# Mutating a minibinder against a Clostridium amidohydrolase family protein

The target was a nicotinamide-nucleotide amidohydrolase family protein from Clostridium sp.

Target sequence: MEKINKICNILIKKNLSIAAAESLTGGMISSEIVSIPGVSSIFKEGIVAYSKDAKINRLNIPRDVIEKFSDVSHQVAELMANNVAKISGARIGISTTGNAGPAGDPVGLVYIGISIDGISYIKELNLNGSRQEIRQETVNILFDTLYKKIKEI

Starting binder sequence: MLEEAFEKLKRKLRERLKQAESKKDAESAMDVWLYLLKMAAKEAGASEEEAERYYKLFAEFVEELRRQ

In silico complex, binder last:
Amino acid sequence: MEKINKICNILIKKNLSIAAAESLTGGMISSEIVSIPGVSSIFKEGIVAYSKDAKINRLNIPRDVIEKFSDVSHQVAELMANNVAKISGARIGISTTGNAGPAGDPVGLVYIGISIDGISYIKELNLNGSRQEIRQETVNILFDTLYKKIKEI
Amino acid sequence: MLEEAFEKLKRKLRERLKQAESKKDAESAMDVWLYLLKMAAKEAGASEEEAERYYKLFAEFVEELRRQ
Repeated sequence: MEKINKICNILIKKNLSIAAAESLTGGMISSEIVSIPGVSSIFKEGIVAYSKDAKINRLNIPRDVIEKFSDVSHQVAELMANNVAKISGARIGISTTGNAGPAGDPVGLVYIGISIDGISYIKELNLNGSRQEIRQETVNILFDTLYKKIKEI
Repeated sequence: MLEEAFEKLKRKLRERLKQAESKKDAESAMDVWLYLLKMAAKEAGASEEEAERYYKLFAEFVEELRRQ
């Protein structure tokens, strides 16, 4: 059984609503979630915040946080996850931000975030490969991490 | 209203730090939670003077956590 199927079944069964804030993954996470029948009851919102201005204006990320820490940082990933959940009224917020390449310093630096009822878990990744491989591996690791966290609830 | 939000944020920050996987993760969380307090103060309509008092209290709380 595909992991996203198991995740969505747990979310539905436990009534754990979820929202996603995506940068480098560009909607891939939201697309996987909506591929599962019945998720309209738990999937509240997916926001692709691909620019710094989108993070500021759509996700209420303070400009000075982005300026101080970069939008590829623990801090921004945590705020993205927390804020997308708050904005959407979801219990879970998930976030991705990072450098898929070929530009970016360093290429492969990625942060994923998971906020559950306002308590966050942030993971720093150092990935290798092409732009698409980095984006896809980010999705895989996010779903692995999310699965482990929601089973503990 | 801001007092209630402040106490809630302190409790959640303690819980967040218990789950931190590294010192870097813990330090980052402390940075972020100041901004969550700033957002709560804005939502509460706090005066600049009232908000600044809670920012100072929060900074003292964070320094206490760092000494632990």

All structures and changes in binding were computed, and none was checked by experiment.

## p.Ala29Ile

The mutant p.Ala29Ile ranked far worse than the starting design. Ala29, in the binder's second helix, had only grazed target Glu78, and with isoleucine the binder could not be placed reliably. The branched side chain may have needed more room than this spot offered.

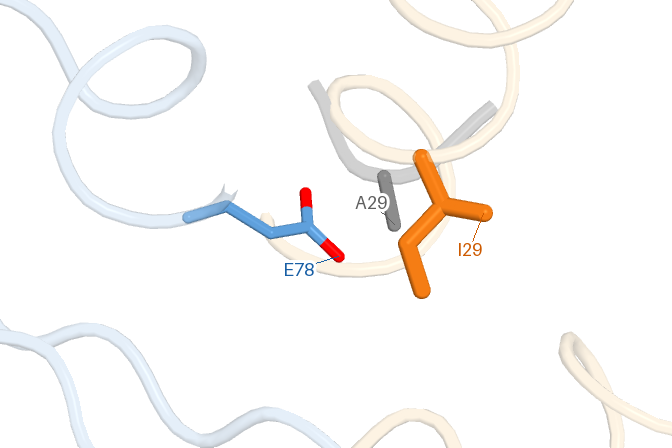
The site of p.Ala29Ile beside target Glu78, with the old side chain gray, the new one orange and the target's residues blue. Only one of the repeated predictions is pictured each time, with dashes for its possible hydrogen bonds; the text follows the consensus of the predictions, so the two can differ.

## p.Glu15Ile

A predicted gain came with p.Glu15Ile, making this the best design so far. Both side chains lay against target Ile119 from the first helix, but isoleucine probably suited that hydrophobic neighbor better than a charged glutamate did. Binder Ser28 also gained a hydrogen bond to target Gln75.

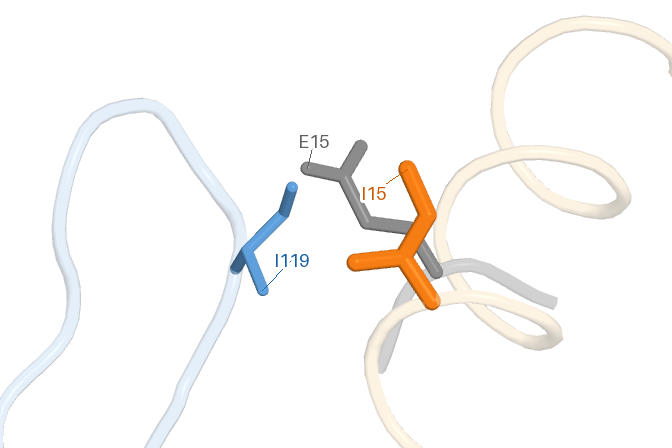
The site of p.Glu15Ile beside target Ile119.

## p.Asp31Glu + p.Tyr35Phe

Added to that design, p.Asp31Glu + p.Tyr35Phe ranked worse. In the second helix, Glu31 preserved aspartate's contact with target Phe69 and hydrogen bond to Gln75. Binder Phe35, lacking tyrosine's hydroxyl, lost the hydrogen bond to target Asp64. That was a plausible cause, although neither mutation was tested alone.

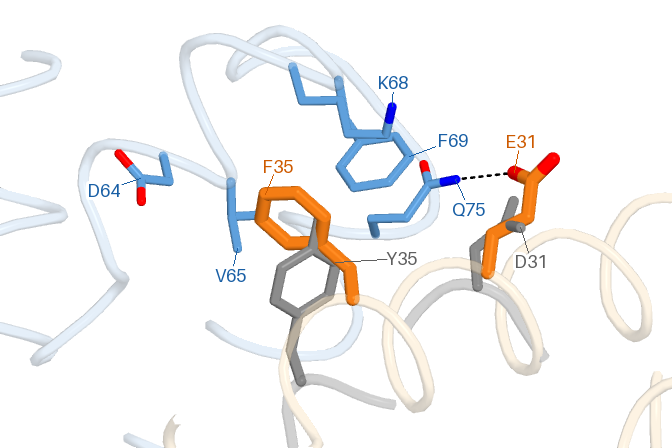
The p.Asp31Glu + p.Tyr35Phe sites near target Asp64, Val65, Phe69 and Gln75, with the old binder overlaid on the new pose.

## p.Arg16Ser + p.Gln19Asn

The first-helix pair p.Arg16Ser + p.Gln19Asn brought a large predicted loss and left no dependable model of the complex. Binder Arg16 had formed a salt bridge with target Glu78 and a hydrogen bond to the Ser120 backbone, whereas binder Gln19 had merely brushed the target. Losing arginine's charge and reach seemed the likelier explanation.

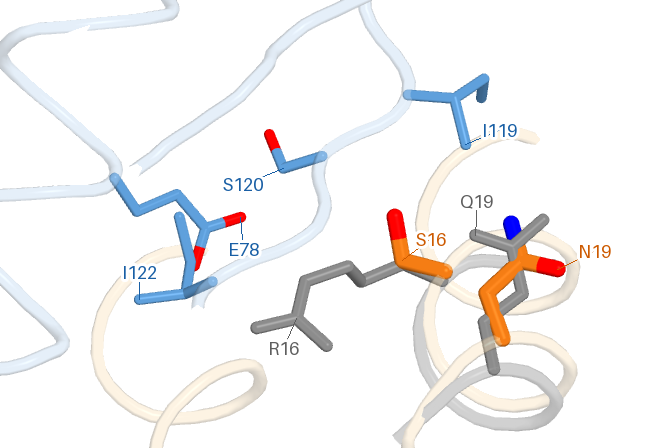
The p.Arg16Ser + p.Gln19Asn sites with target Glu78, Ile119, Ser120 and Ile122.

## p.Arg16Asp

The single mutant p.Arg16Asp also ranked far worse, with its placement uncertain. A short, negative aspartate could not replace the salt bridge to target Glu78 and might have repelled that residue.

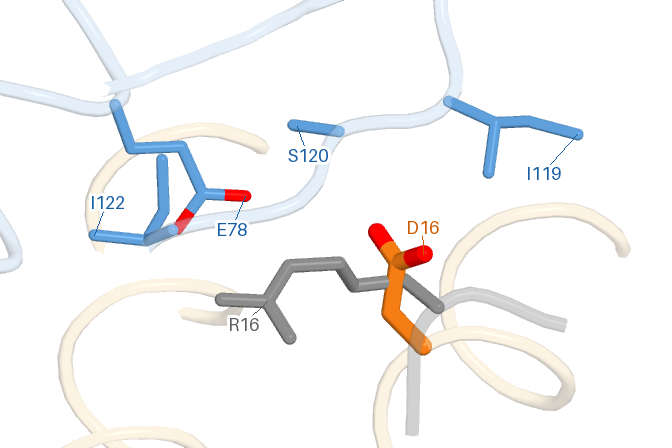
The p.Arg16Asp mutant overlaid on the earlier pose, near target Glu78 and Ser120.

## p.Met39Phe + p.Glu43Leu

A large predicted loss followed p.Met39Phe + p.Glu43Leu, for which no trustworthy pose emerged. Late in the second helix, Met39 had rested against target Asn83 and Lys86, and binder Glu43 had formed a salt bridge with that lysine. Leucine could not pair with its charge, but this mutant alone could not apportion the blame.

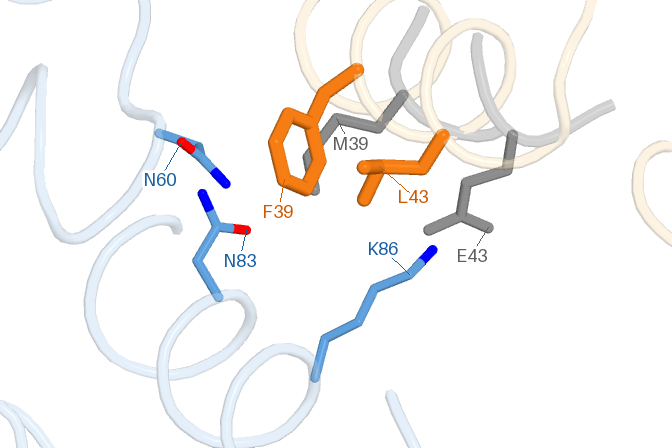
The p.Met39Phe + p.Glu43Leu sites with target Asn60, Asn83 and Lys86.

## p.Gln19Asn + p.Ala29Arg

With p.Gln19Asn + p.Ala29Arg, the design ranked far worse and had no convincing pose. The original contacts were faint: binder Gln19 with target Ile119 and Ser120, and binder Ala29 with target Glu78. Crowding at position 29 would fit both this result and the isoleucine one, though Asn19 may have contributed.

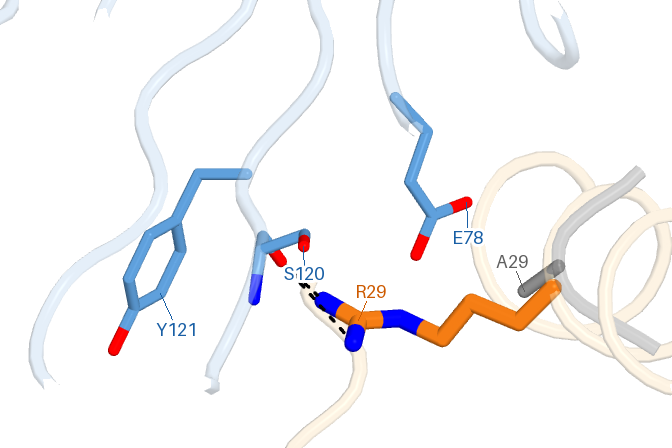
The site of p.Ala29Arg with target Glu78, Ser120 and Tyr121.

## p.Tyr35Met

The mutation p.Tyr35Met produced a large predicted loss. Methionine still reached target Asp64 and Val65 and met Phe69, but gave up the Asp64 hydrogen bond. Hydrogen bonds from binder Lys12 and Asp31 disappeared too. Read alongside the milder loss in the phenylalanine-containing mutant, this suggested that both tyrosine's ring and its hydroxyl mattered.

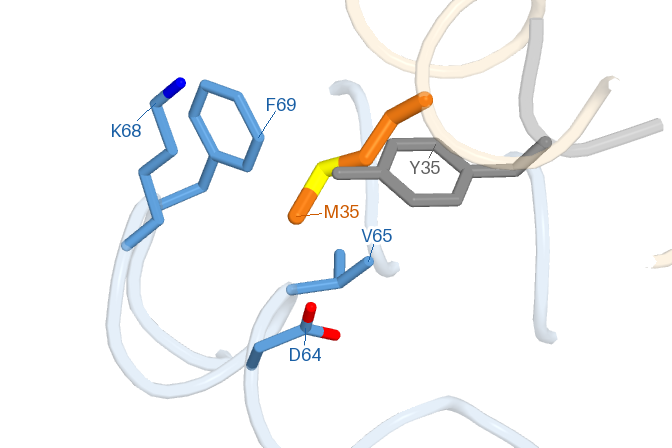
The site of p.Tyr35Met near target Asp64, Val65 and Phe69, with the old binder overlaid on the new pose.

## p.Leu36Ile + p.Leu37Ile

The ranking was essentially unchanged by p.Leu36Ile + p.Leu37Ile, and the pair was not kept. In the second helix, position 36 traded target Asn82 for Leu79, while position 37 made no lasting contact before or after. Binder Met39 lost touch with target Lys86. Similar size and hydrophobicity probably made the swaps tolerable.

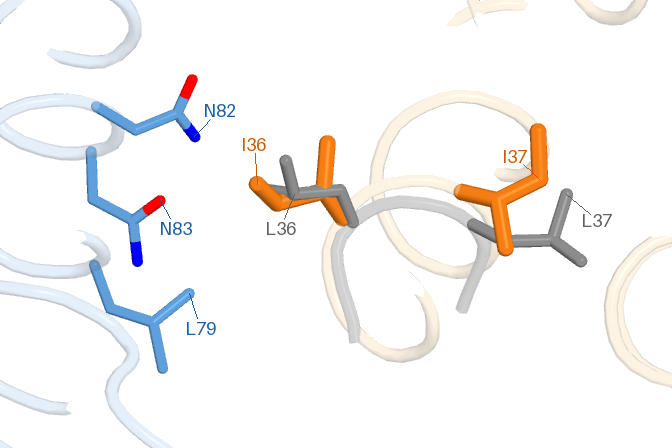
The p.Leu36Ile + p.Leu37Ile sites with target Leu79, Asn82 and Asn83.

## p.Val32Ser + p.Leu36Arg

The mutant p.Val32Ser + p.Leu36Arg ranked worse, despite new hydrogen bonds from binder Ser32 to target Glu78 and from binder Arg36 to target Asn82 and the Gly118 backbone. Elsewhere, binder Glu21 and Ser28 lost theirs. Polar groups shed water on entering an interface, and beside the target's hydrophobic Leu79 the new bonds may not have repaid that cost.

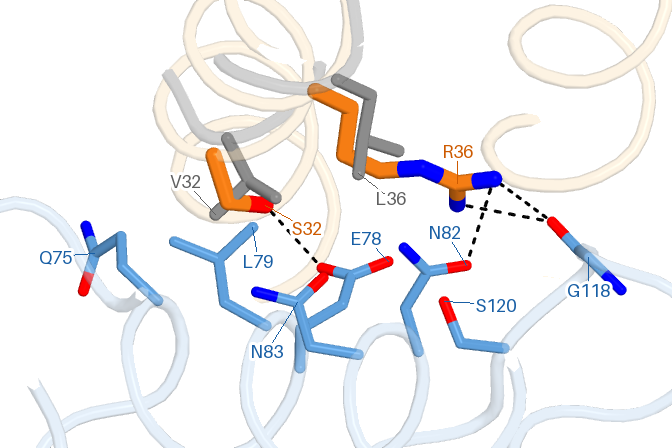
The p.Val32Ser + p.Leu36Arg sites with target Glu78, Leu79, Asn82 and Gly118.

## p.Asp25Glu + p.Ser28Ala

Early in the second helix, p.Asp25Glu + p.Ser28Ala gave a predicted loss. Both positions stayed against target His74, but alanine could not keep serine's hydrogen bond to target Gln75. That may have outweighed a new bond from binder Arg16 to target His74, although the longer Glu25 could also have been responsible.

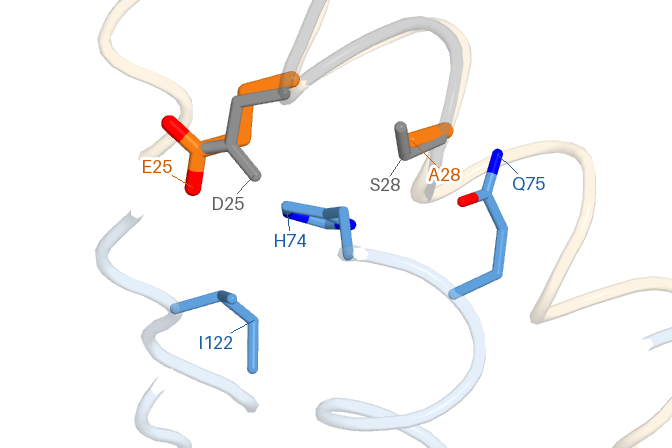
The p.Asp25Glu + p.Ser28Ala sites with target His74, Gln75 and Ile122.

## p.Arg16Leu

For p.Arg16Leu the predicted loss was large, and the complex could not be modelled with confidence. Leucine offered hydrophobic bulk, but nothing to replace arginine's polar links to target Glu78 and the Ser120 backbone.

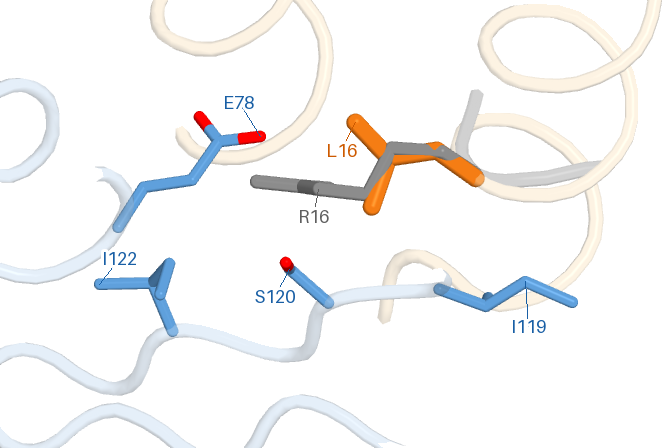
The site of p.Arg16Leu with target Glu78, Ile119 and Ser120.

## p.Val32Phe

The mutant p.Val32Phe ranked far worse. Valine had nestled against target Gln75 and Leu79, and the ring reached Val65 and Phe69 as well. Contacts shifted elsewhere, with some gained but the hydrogen bonds from binder Lys12 and Ser28 lost. The extra bulk seemed to have pushed the binder into a poorer fit.

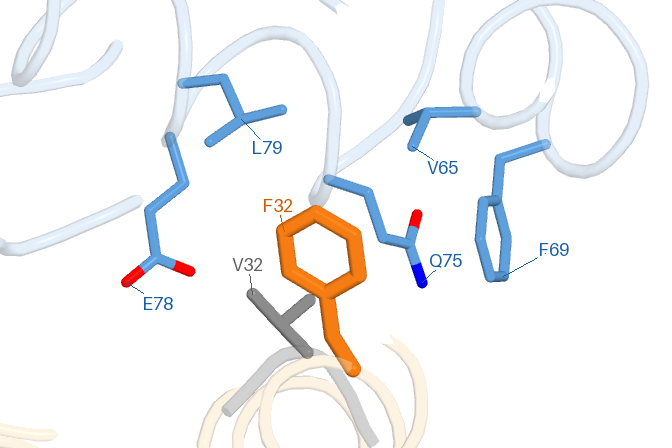
The site of p.Val32Phe near target Val65, Phe69, Gln75 and Leu79, with the old binder overlaid on the new pose.

## p.Ala44Leu

With p.Ala44Leu the binder ranked better, so Leu44 joined Ile15 in the best design so far. Neither alanine nor leucine made a persistent target contact from this late second-helix position. Binder Met39 newly touched target Ile87, while binder Lys24 left target His74. The contacts did not clearly explain the gain, which may have been indirect.

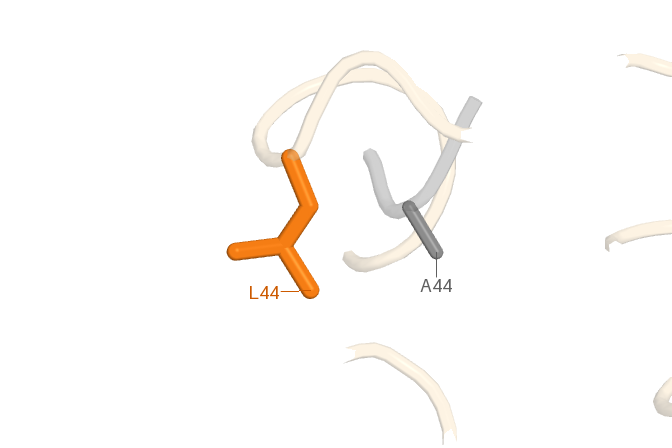
The site of p.Ala44Leu, with no target residue near enough to draw.

## p.Lys12Arg

The mutation p.Lys12Arg left the ranking about level and was not carried forward. From the first helix, either residue donated a hydrogen bond to the backbone of target Asp117 and lay along Gly118 and Ile119. The long, positive side chains appeared interchangeable here.

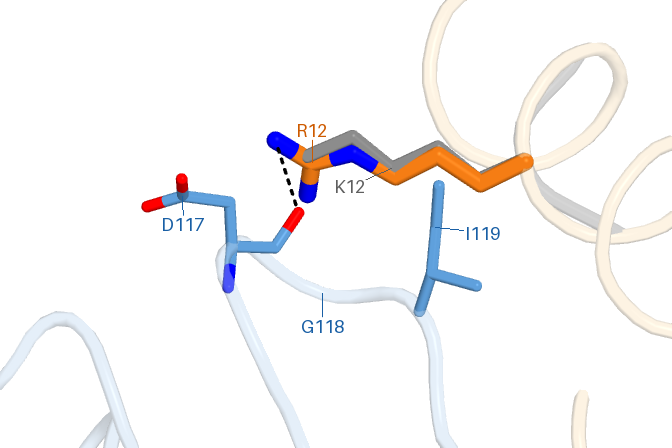
The site of p.Lys12Arg with target Asp117, Gly118 and Ile119.

## p.Met39Phe + p.Ala40Glu

The pair p.Met39Phe + p.Ala40Glu yielded a predicted gain, and both were kept. Phe39 retained methionine's contacts with target Asn83, Lys86 and Ile87 and added Asn60. Binder Glu40 formed a salt bridge with target Lys86, which alanine had scarcely reached. Either mutation could have driven the gain. Phe39 had fared poorly alongside Leu43, before Leu44 was present, hinting that negative charge near this lysine mattered.

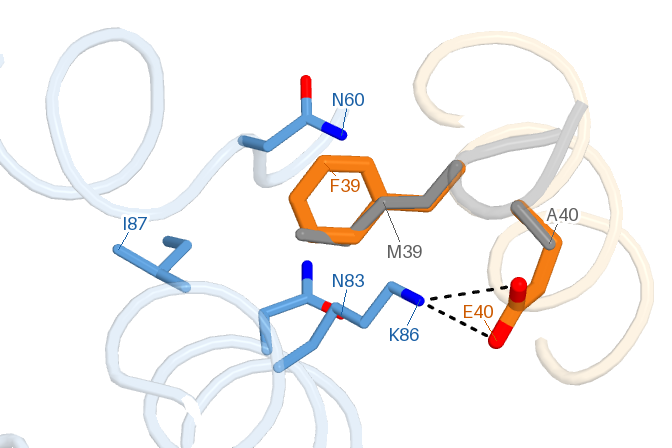
The p.Met39Phe + p.Ala40Glu sites with target Asn60, Asn83, Lys86 and Ile87.

## p.Arg16Tyr

Against the best design so far, p.Arg16Tyr ranked far worse, and its pose was unresolved. Tyrosine could donate a hydrogen bond but, like serine, aspartate and leucine, lacked the positive charge that target Glu78 seemed to require.

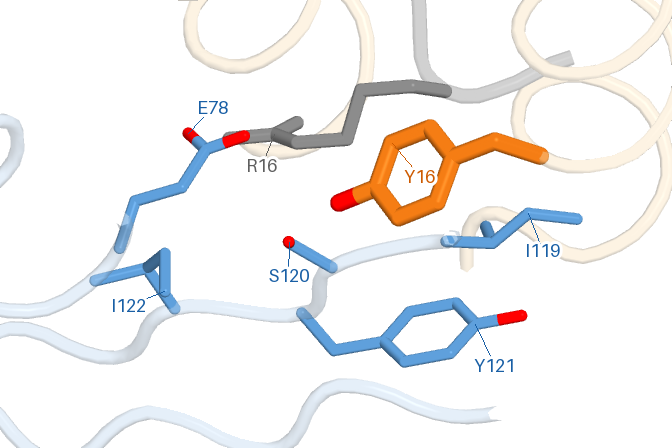
The site of p.Arg16Tyr with target Glu78, Ser120 and Tyr121.

## The final design

The best design overall carried p.Glu15Ile + p.Met39Phe + p.Ala40Glu + p.Ala44Leu. It ranked far better than the start, and its interface was predicted with confidence.

Final binder sequence: MLEEAFEKLKRKLRIRLKQAESKKDAESAMDVWLYLLKFEAKELGASEEEAERYYKLFAEFVEELRRQ

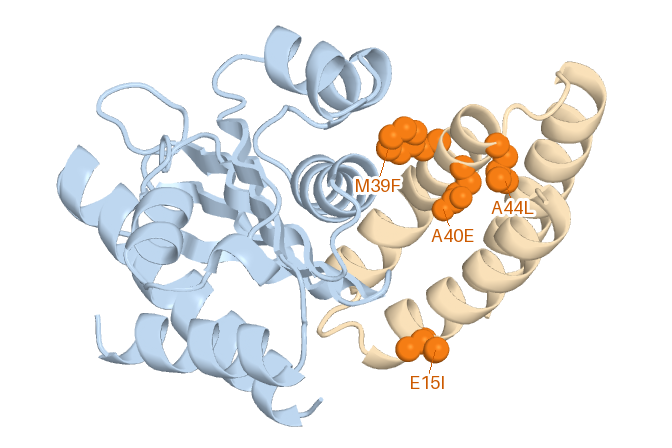
The final complex, with the target pale blue, the binder pale orange and the side chains changed from the start as orange spheres.

## What this target wanted from a binder

On the binder's first helix, the predictions favored Arg16 linking target Glu78 to the Ser120 backbone, hydrophobic Ile15 against target Ile119, and lysine or arginine at position 12.

On the second helix, they favored Ser28 and Asp31 as polar neighbors of target Gln75, a small Ala29, a compact hydrophobic Val32, leucine or isoleucine at 36, and Tyr35 bonded to target Asp64. Binder Trp33 hydrogen-bonded to target Glu78 but was never varied. Farther along, they favored binder Phe39 together with Glu40 and Glu43 around target Lys86, and Leu44 outside the binder's contact surface.

The predictions argued against replacing binder Arg16 or Tyr35 and against enlarging positions 29 or 32. Less directly, paired mutations warned against making positions 32 and 36 polar or removing negative charge near target Lys86. Added contacts did not ensure a predicted gain, especially when existing hydrogen bonds were lost in exchange.